# A nanobody against an actinomycete alcohol dehydrogenase

An arginine projecting from a helix was the landmark of this site on the target, an alcohol dehydrogenase from Actinomycetes. Nearby lay a glutamate, an exposed strand and a second helix bearing alanines and a leucine. The structures described here were computed, and every shift in binding was a prediction, not a measurement.

Target sequence: MGGNERAPGPDWQILGDHVPGTYAEYVRVPVECVFPKPAALSWAEAASLPLVGLTTYRALFSRAGLRKGESLLVLGAGGGVATMAVRLASGVGCPVWVTSSAAHKIEAARSLGAAGGVSYRDPAWPEAARALSPDGTGFDVVLDPVGTWEGALHAVRPGGRVVVLGSAAAERAELDVRRFYFGQFDLLGTTMGSPADFAALFELIGRFGIAAPPVGKEFPLEDAAAAHRHLESGDGFGKVILRM

Starting nanobody (VHH): QVQLVESGGGLVQAGGSLRLACIASGRTSRITQTAWFRQAPGKEREFVAAIFSNGRGTYYGESVKGRFTISRDNAKNTVYLQMNRLKPEDTAVYFCAARSVAYASGGNQEFYDFWGQGTQVTVSS

Modelled complex:
Amino acid sequence: MGGNERAPGPDWQILGDHVPGTYAEYVRVPVECVFPKPAALSWAEAASLPLVGLTTYRALFSRAGLRKGESLLVLGAGGGVATMAVRLASGVGCPVWVTSSAAHKIEAARSLGAAGGVSYRDPAWPEAARALSPDGTGFDVVLDPVGTWEGALHAVRPGGRVVVLGSAAAERAELDVRRFYFGQFDLLGTTMGSPADFAALFELIGRFGIAAPPVGKEFPLEDAAAAHRHLESGDGFGKVILRM
Amino acid sequence: QVQLVESGGGLVQAGGSLRLACIASGRTSRITQTAWFRQAPGKEREFVAAIFSNGRGTYYGESVKGRFTISRDNAKNTVYLQMNRLKPEDTAVYFCAARSVAYASGGNQEFYDFWGQGTQVTVSS
Repeated sequence: MGGNERAPGPDWQILGDHVPGTYAEYVRVPVECVFPKPAALSWAEAASLPLVGLTTYRALFSRAGLRKGESLLVLGAGGGVATMAVRLASGVGCPVWVTSSAAHKIEAARSLGAAGGVSYRDPAWPEAARALSPDGTGFDVVLDPVGTWEGALHAVRPGGRVVVLGSAAAERAELDVRRFYFGQFDLLGTTMGSPADFAALFELIGRFGIAAPPVGKEFPLEDAAAAHRHLESGDGFGKVILRM
Repeated sequence: QVQLVESGGGLVQAGGSLRLACIASGRTSRITQTAWFRQAPGKEREFVAAIFSNGRGTYYGESVKGRFTISRDNAKNTVYLQMNRLKPEDTAVYFCAARSVAYASGGNQEFYDFWGQGTQVTVSS
């Protein structure tokens, strides 16, 4: 149960156990992990950001160096990283395209700010994506949360950057050496970001008025069991929030 | 919603030319790719040509490659099919179709979301 001594919530001493560590009204954390809540976000919205927002910020900005006006292709639509990437990149003024197996996921991405999408059910999808890029030569940045390296490298423009943070499509990949160095590509790995990345994410959200990930469900803290059953059911959309 | 209206069909002698137009209206910003299909009596619907909304990515069926040209005028929300060196085998109802998702081939009719009513092209010998 997370080892809390105080009702209605557990205490921070349980944070190092096998349960989630913030089931309490107050927790003790290192000071470098504490950040002011952005004024533009509700408490529920701010609570939903840390993992997905941090990972996405690092991939796009800290690793890839995405700048306003540069084009972004996100491989896959509908995942947390993919939807946050669309929001962040379109919010700062980047044209964004996605790939998906499903037209309705592409339409959902359009509602978040994407310009459109390409089906990856077509094995020639990288050529279609390249042709749809703003100047027809490929995207400045390709975000690959699924590990489709060869396709990503065919969709990125010469001199562009590919950021990889998942292996759902493949654990291993082959790389055409001549094509890679003639294209002058950057192929970048990334993981969860640092406290500095988190601070920068909050500043970016505030400066450009970027929406947080959807809040799916709120539960009172005393109903933590119901919140866990909701997560285990897989029925929800958006983040699950425990409210004090 | 997107509506598609075809025009330019008619009767033409073998070896002649026709230009079909497909005019889109409604929420046309949802269109990423537009295609022409055709269906002769008693035959299955056949892919003719496709083009992306930005004018790039043109694709052709084998039976029309080199004779037909697809193009678009974004200012008029119109996609054209220029049909040259027409043969009696090109006789069919020609349908305009559009979709919100792009494919490199363009040929799978199951993936098109919006369809016009069709225009008849008849090529006499």

Numbering runs sequentially along each chain, not by an antibody scheme. In the starting model, the target's arginine, Arg110, formed hydrogen bonds with binder Thr32 in CDR1 and the backbone of binder Ser100 in CDR3. CDR3 continued along the target strand from Gly117 to Ser119, while CDR2 covered target Ala128, Ala131, Leu132 and the loop beyond. Each candidate was built on and compared with the reference, the best design up to that point.

## 1. Asn54Asp

Asn54Asp in CDR2 was predicted to destabilize the complex severely. The asparagine had hydrogen-bonded to the backbone of target Ala131, and the candidate could not be placed reliably. Aspartate has nearly the same shape but cannot donate a hydrogen bond, so it probably set a negative charge against a backbone carbonyl.

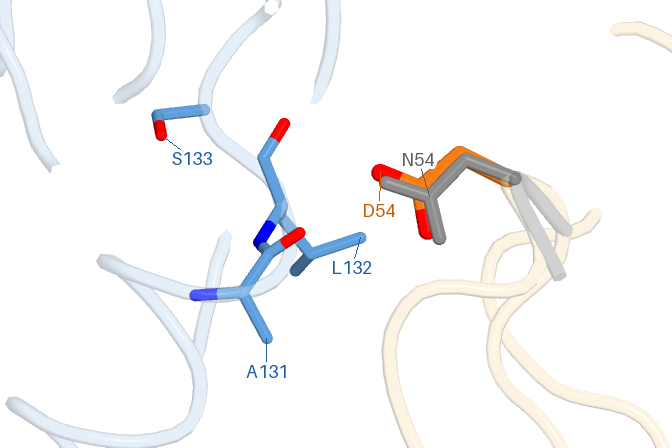
Asn54Asp laid onto the reference pose, with the old side chain gray, the new one orange and target Ala131, Leu132 and Ser133 blue. In every panel, a dashed line is a polar contact in that particular model; a bond that most other predictions lack is treated as absent in the text.

## 2. Ser29Asn

With Ser29Asn in CDR1, predicted affinity was essentially unchanged. Serine and asparagine alike only grazed target Arg110, so one polar side chain seemed as good as the other at this edge of the interface. The substitution was not kept.

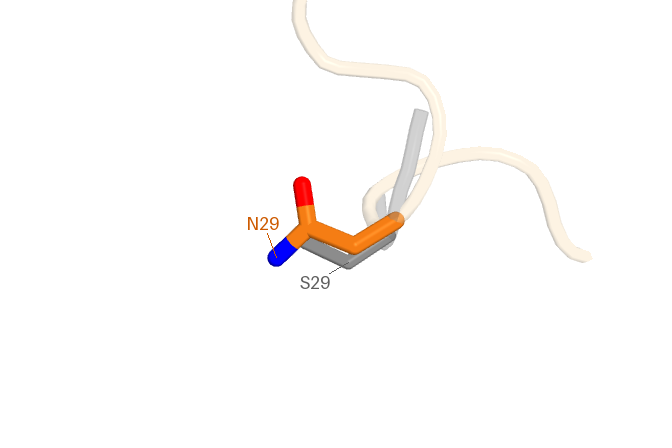
Ser29Asn, with no target residue near enough to be drawn.

## 3. Ser29Thr/Phe52Ile

The pair Ser29Thr/Phe52Ile came out far behind in the prediction. Binder Ser29 had been peripheral, whereas Phe52 in CDR2 had rested on target Ala128, Ala131 and Leu132. Losing the ring was the likelier cause, but the candidate gave no dependable pose, and this comparison could not separate the substitutions.

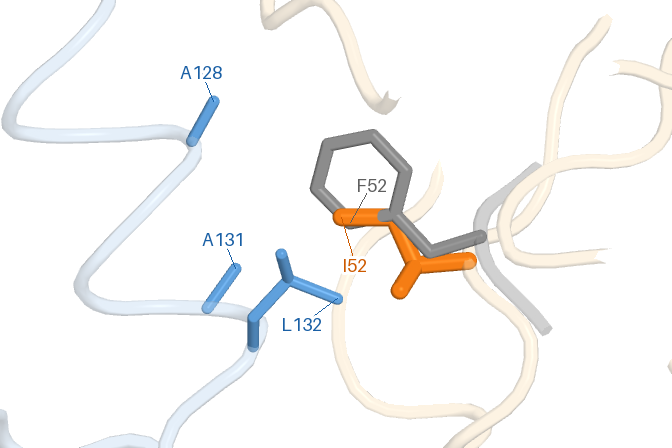
Phe52Ile beside target Ala128, Ala131 and Leu132.

## 4. Phe52Met

Computed binding went down sharply with Phe52Met alone. The phenylalanine's packing against the target helix gave way to an uncertain arrangement. Methionine is hydrophobic too, so the result suggested that shape mattered: a flexible chain may cover a low, alanine-rich surface less well than a rigid ring.

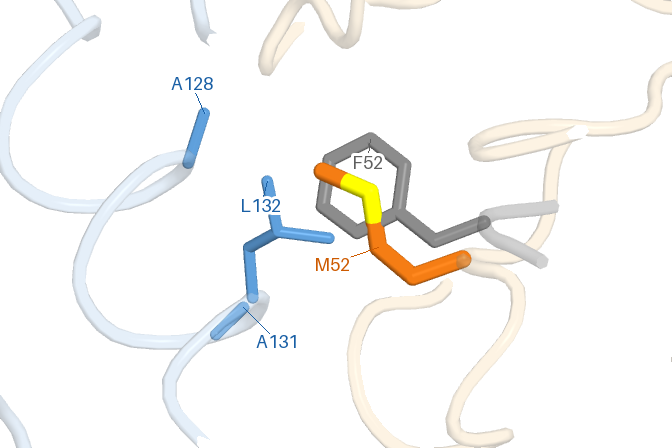
Phe52Met with target Ala128, Ala131 and Leu132.

## 5. Tyr103Ile

Tyr103Ile in CDR3 was predicted to impair binding. The tyrosine had lain against target Ser119 and Asp122, where the strand runs into a loop. Isoleucine's contacts could not be established, but a branched, wholly nonpolar side chain plausibly suited this polar corner less well.

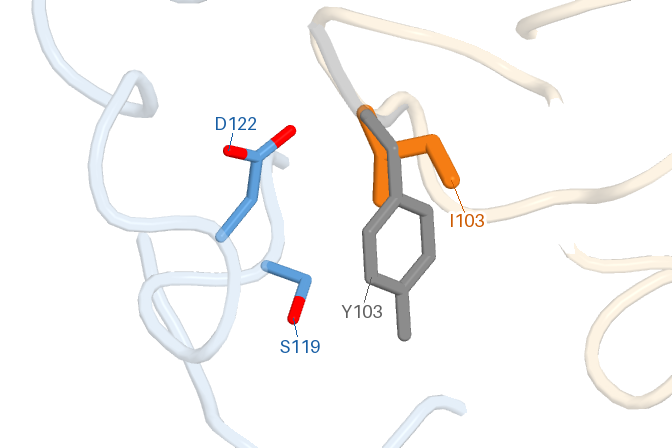
Tyr103Ile next to target Ser119 and Asp122.

## 6. Arg30Gly

Predicted affinity was lower with Arg30Gly in CDR1. The arginine had only brushed target Glu107 and Arg110, and no clear binding mode emerged for the candidate, so the contacts explained little. Glycine may have made the loop more flexible and costlier to order.

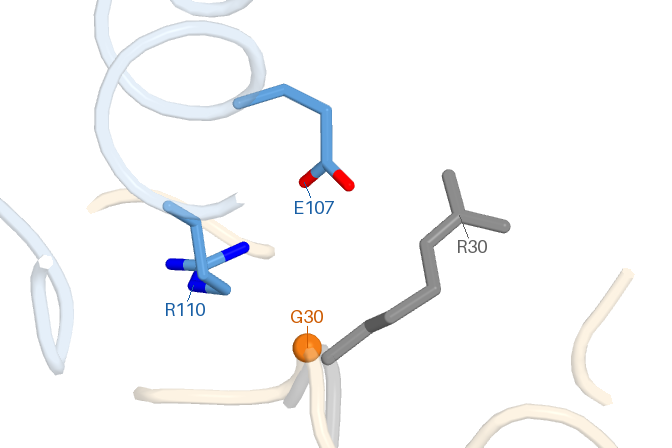
Arg30Gly near target Glu107 and Arg110.

## 7. Ser100Arg

Ser100Arg in CDR3 came out behind in the prediction. The serine had hydrogen-bonded to target Glu107 while its backbone engaged target Arg110. An arginine could in principle pair with the glutamate, but no trustworthy pose supported that. It may have been too bulky here, or too close to the target's own positive charge.

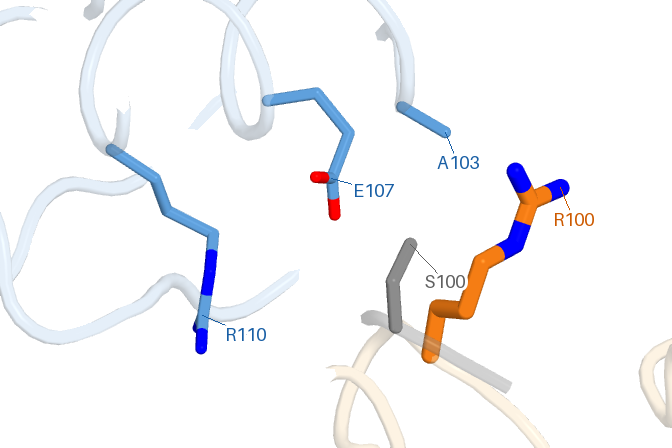
Ser100Arg among target Ala103, Glu107 and Arg110.

## 8. Phe52Gln/Tyr103Asn

Together, Phe52Gln/Tyr103Asn were predicted to destabilize the complex greatly. Polar amides replaced the ring on the target's Ala128 to Leu132 patch and the ring beside target Ser119 and Asp122, leaving the nanobody's placement in doubt. Both positions had already proved sensitive, so either could have contributed.

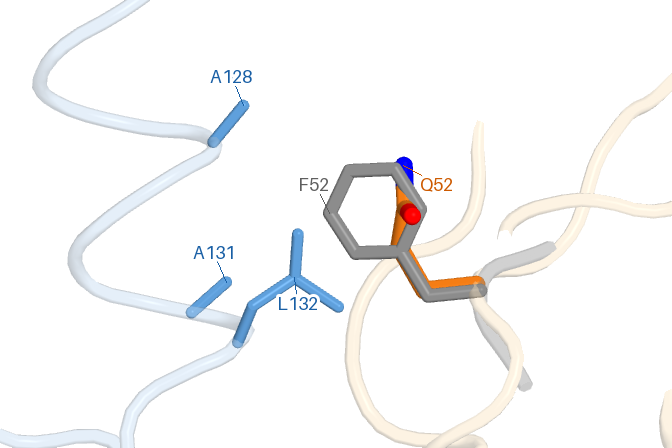
Phe52Gln laid onto the reference pose, with target Ala128, Ala131 and Leu132.

## 9. Phe52Leu

Phe52Leu gave a much lower predicted affinity. No convincing pose replaced the one in which phenylalanine covered target Ala128, Ala131 and Leu132. Leucine, like methionine, preserved hydrophobic character without the flat face, strengthening the inference that this helix favored an aromatic ring.

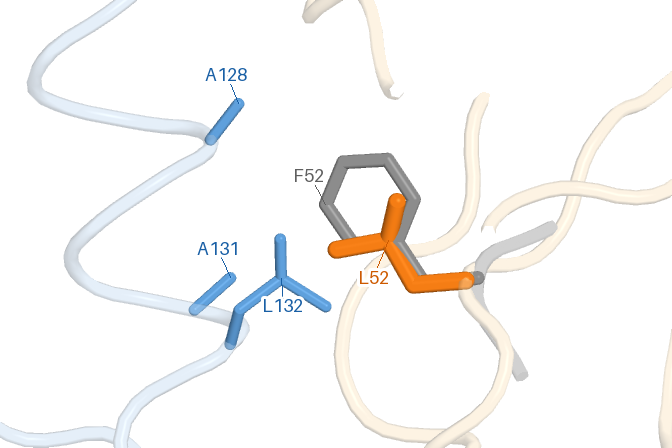
Phe52Leu alongside target Ala128, Ala131 and Leu132.

## 10. Val101Ser

Val101Ser in CDR3 was predicted to impair binding badly. The valine had nestled between helix and strand, against target Ala103, Ile106, Val118 and Ser119. The candidate's geometry was unresolved, but a small hydroxyl side chain would probably underfill this largely nonpolar hollow. The starting design remained the reference.

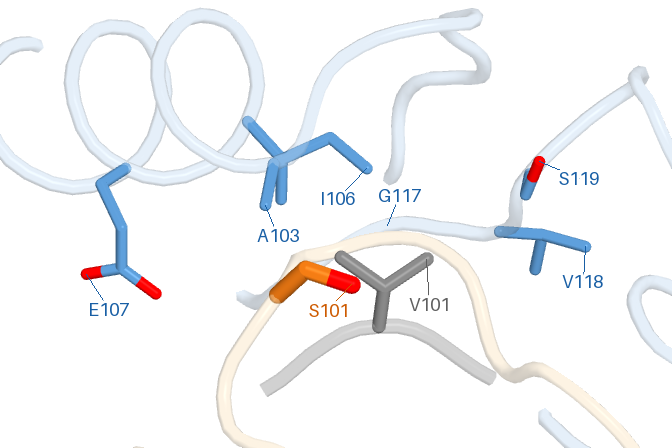
Val101Ser laid onto the reference pose, with target Ala103, Ile106, Glu107 and Gly117 to Ser119.

## 11. Arg99Ser

Arg99Ser in CDR3 was predicted to stabilize the complex, and the candidate became the reference. Neither residue made lasting contact with the target, and the differences appeared elsewhere. Binder Asn54 gained a hydrogen bond to the backbone of target Leu132, binder Ala102 settled against target Val118, and binder Ala104 exchanged its backbone hydrogen bond to target Asp122 for packing. The effect was presumably indirect, perhaps because a smaller side chain let CDR3 seat differently.

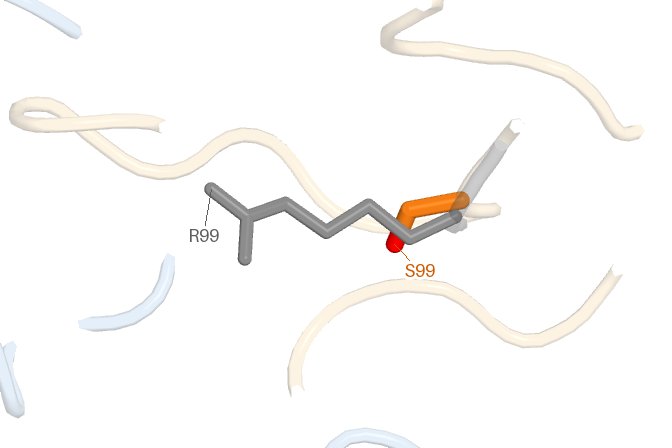
Arg99Ser, with no target residue within drawing distance.

## 12. Ala104Lys

Computed binding fell steeply with Ala104Lys in CDR3. The alanine had sat against target Asp122 and Ala124. Lysine still touched Ala124, made a backbone hydrogen bond to Asp122 and formed a salt bridge with target Glu127, while the backbone of binder Arg30 gained a bond to target Arg110.

However, binder Ala102 lost its packing against target Val118 and its main-chain hydrogen bond with target Ser119. Accommodating lysine seemed to have loosened the strand pairing, a cost that an exposed salt bridge would be unlikely to repay.

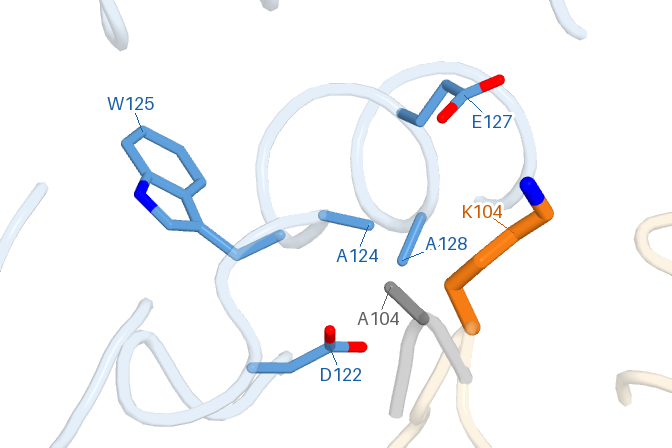
Ala104Lys with target Asp122, Ala124, Trp125, Glu127 and Ala128.

## 13. Arg56Thr

The Arg56Thr candidate came out behind the reference in the prediction. This CDR2 arginine had stretched across target Ala131, Asp135 and Gly136 and hydrogen-bonded to the backbone of Pro134. Threonine bonded only to the backbone of Ala131.

Binder Asn54 picked up contacts with target Leu132 and Ser133, as did binder Arg30 with target Arg110, but CDR3 lost packing against target Val118 and Asp122. The shorter side chain apparently lacked the reach to cover the target loop.

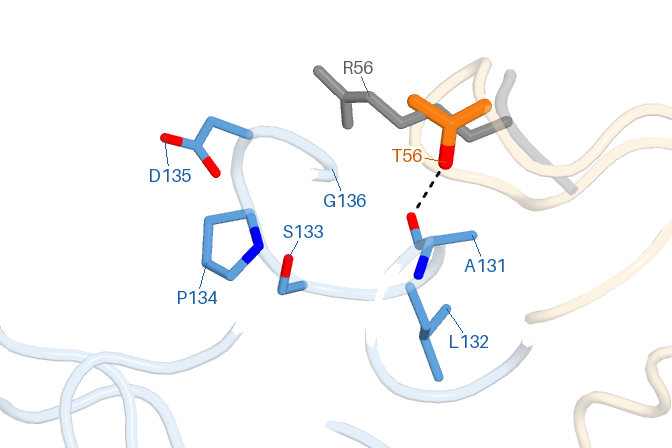
Arg56Thr beside the target stretch from Ala131 to Gly136.

## 14. Arg30Trp/Tyr59Thr

Predicted affinity was higher with Arg30Trp/Tyr59Thr, and both substitutions were carried forward. In the reference, binder Arg30 had by now formed a salt bridge with target Glu107. Tryptophan replaced it with a hydrogen bond and also engaged target Arg110 through its backbone.

In CDR2, Tyr59 had only skimmed target Ala128, and threonine made no persistent contact, while binder Arg56 gained a hydrogen bond to the backbone of target Ser133. Neither substitution was tested alone, so the gain belonged to the pair.

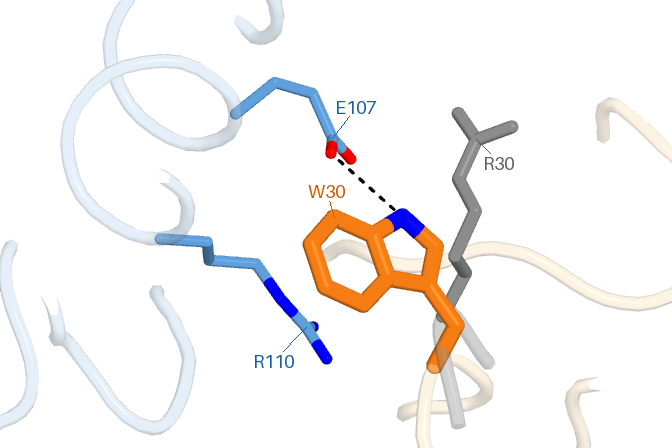
Arg30Trp with target Glu107 and Arg110.

## 15. Asp113Lys

Computed binding went up with Asp113Lys in CDR3, which joined the reference. Neither side chain held a steady contact with the target. Elsewhere, binder Thr32 shifted its packing from target Leu132 to Trp97, and binder Asn54 lost its bond to the Leu132 backbone. These changes did not explain the gain, although the charge reversal might have altered the loop's conformation or its longer-range electrostatics.

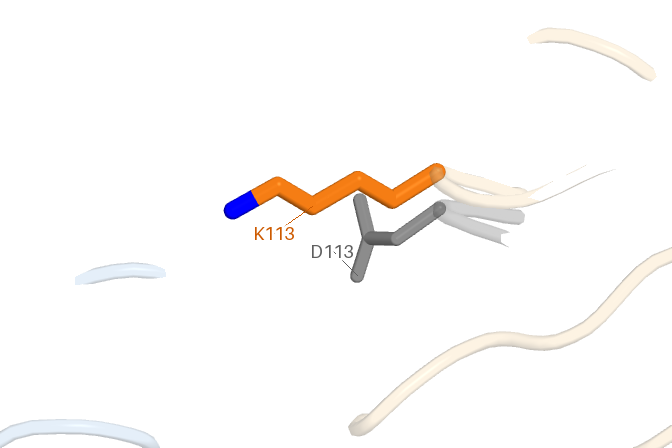
Asp113Lys, with no target residue close enough to appear.

## 16. Arg56Lys/Ala102Pro

Arg56Lys/Ala102Pro was predicted to impair binding severely. Binder Arg56 had hydrogen-bonded to the target backbone at Ala131, Ser133 and Pro134, and binder Ala102 had paired its main chain with target Gly117 and Ser119. The candidate could not be positioned with any certainty. Lysine lacks arginine's broad array of donors, and proline has no backbone NH for strand pairing, so either or both could have been responsible.

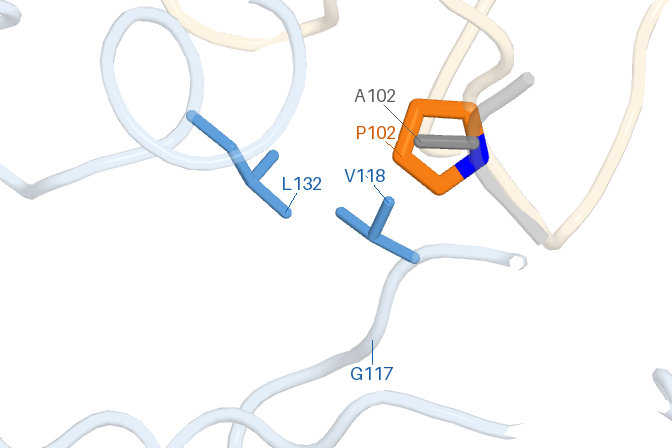
Ala102Pro near target Gly117, Val118 and Leu132.

## 17. Phe111Gln

Phe111Gln in CDR3 came out about level in the prediction and was not retained. The phenylalanine had made only glancing contact with target Arg121, and glutamine made none that persisted. This ring appeared to contribute little to the interface.

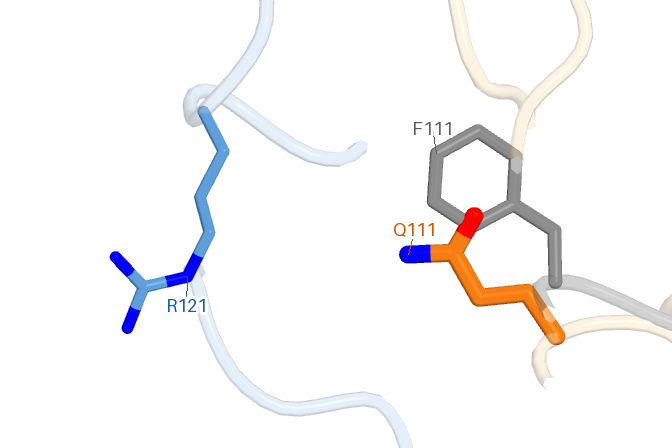
Phe111Gln with target Arg121.

## The final design

The best design was candidate 15, which carried Arg30Trp/Tyr59Thr/Arg99Ser/Asp113Lys. It came out far ahead of the starting nanobody in the prediction, and its interface was modelled with confidence.

Final sequence: QVQLVESGGGLVQAGGSLRLACIASGRTSWITQTAWFRQAPGKEREFVAAIFSNGRGTTYGESVKGRFTISRDNAKNTVYLQMNRLKPEDTAVYFCAASSVAYASGGNQEFYKFWGQGTQVTVSS

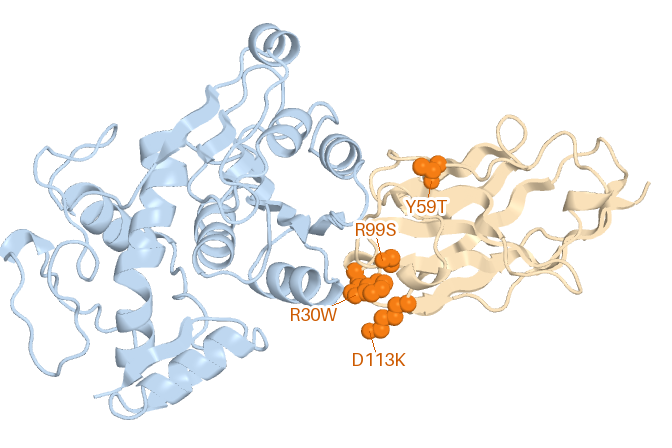
The whole final complex, with the target pale blue, the binder pale orange and the side chains that differ from the start as orange spheres.

## What this target wanted from a binder

The predictions favored a CDR3 lying close along the target strand. Binder Ala102 supplied main-chain hydrogen bonds to target Gly117 and Ser119, and hydrophobic Val101 filled the space beside target Ile106. Around them, the binder did best with a small polar Ser100 facing target Glu107, an aromatic Tyr103 against target Ser119 and a compact Ala104. Binder Ser105, never varied, hydrogen-bonded to target Asp122.

In CDR2, the predictions favored the flat ring of Phe52 on the target's alanine-rich helix, a hydrogen-bond donor at Asn54 and the long reach of Arg56 toward the target loop. CDR1 held target Arg110 through Thr32 and the backbones of Ser29 and Trp30. The tryptophan's bond to target Glu107 did not appear in the final model, so it deserved less weight.

The binder substitutions to avoid were aliphatic residues at 52, an acid at 54, glycine at 30, a short side chain at 56, a small polar one at 101, isoleucine at 103 and long cationic ones at 100 or 104. Proline at 102 was suspect on chemical grounds, though never tested alone. Overall, the predictions favored preserving the central packing and backbone hydrogen bonds while varying residues at the rim of the interface or just outside it.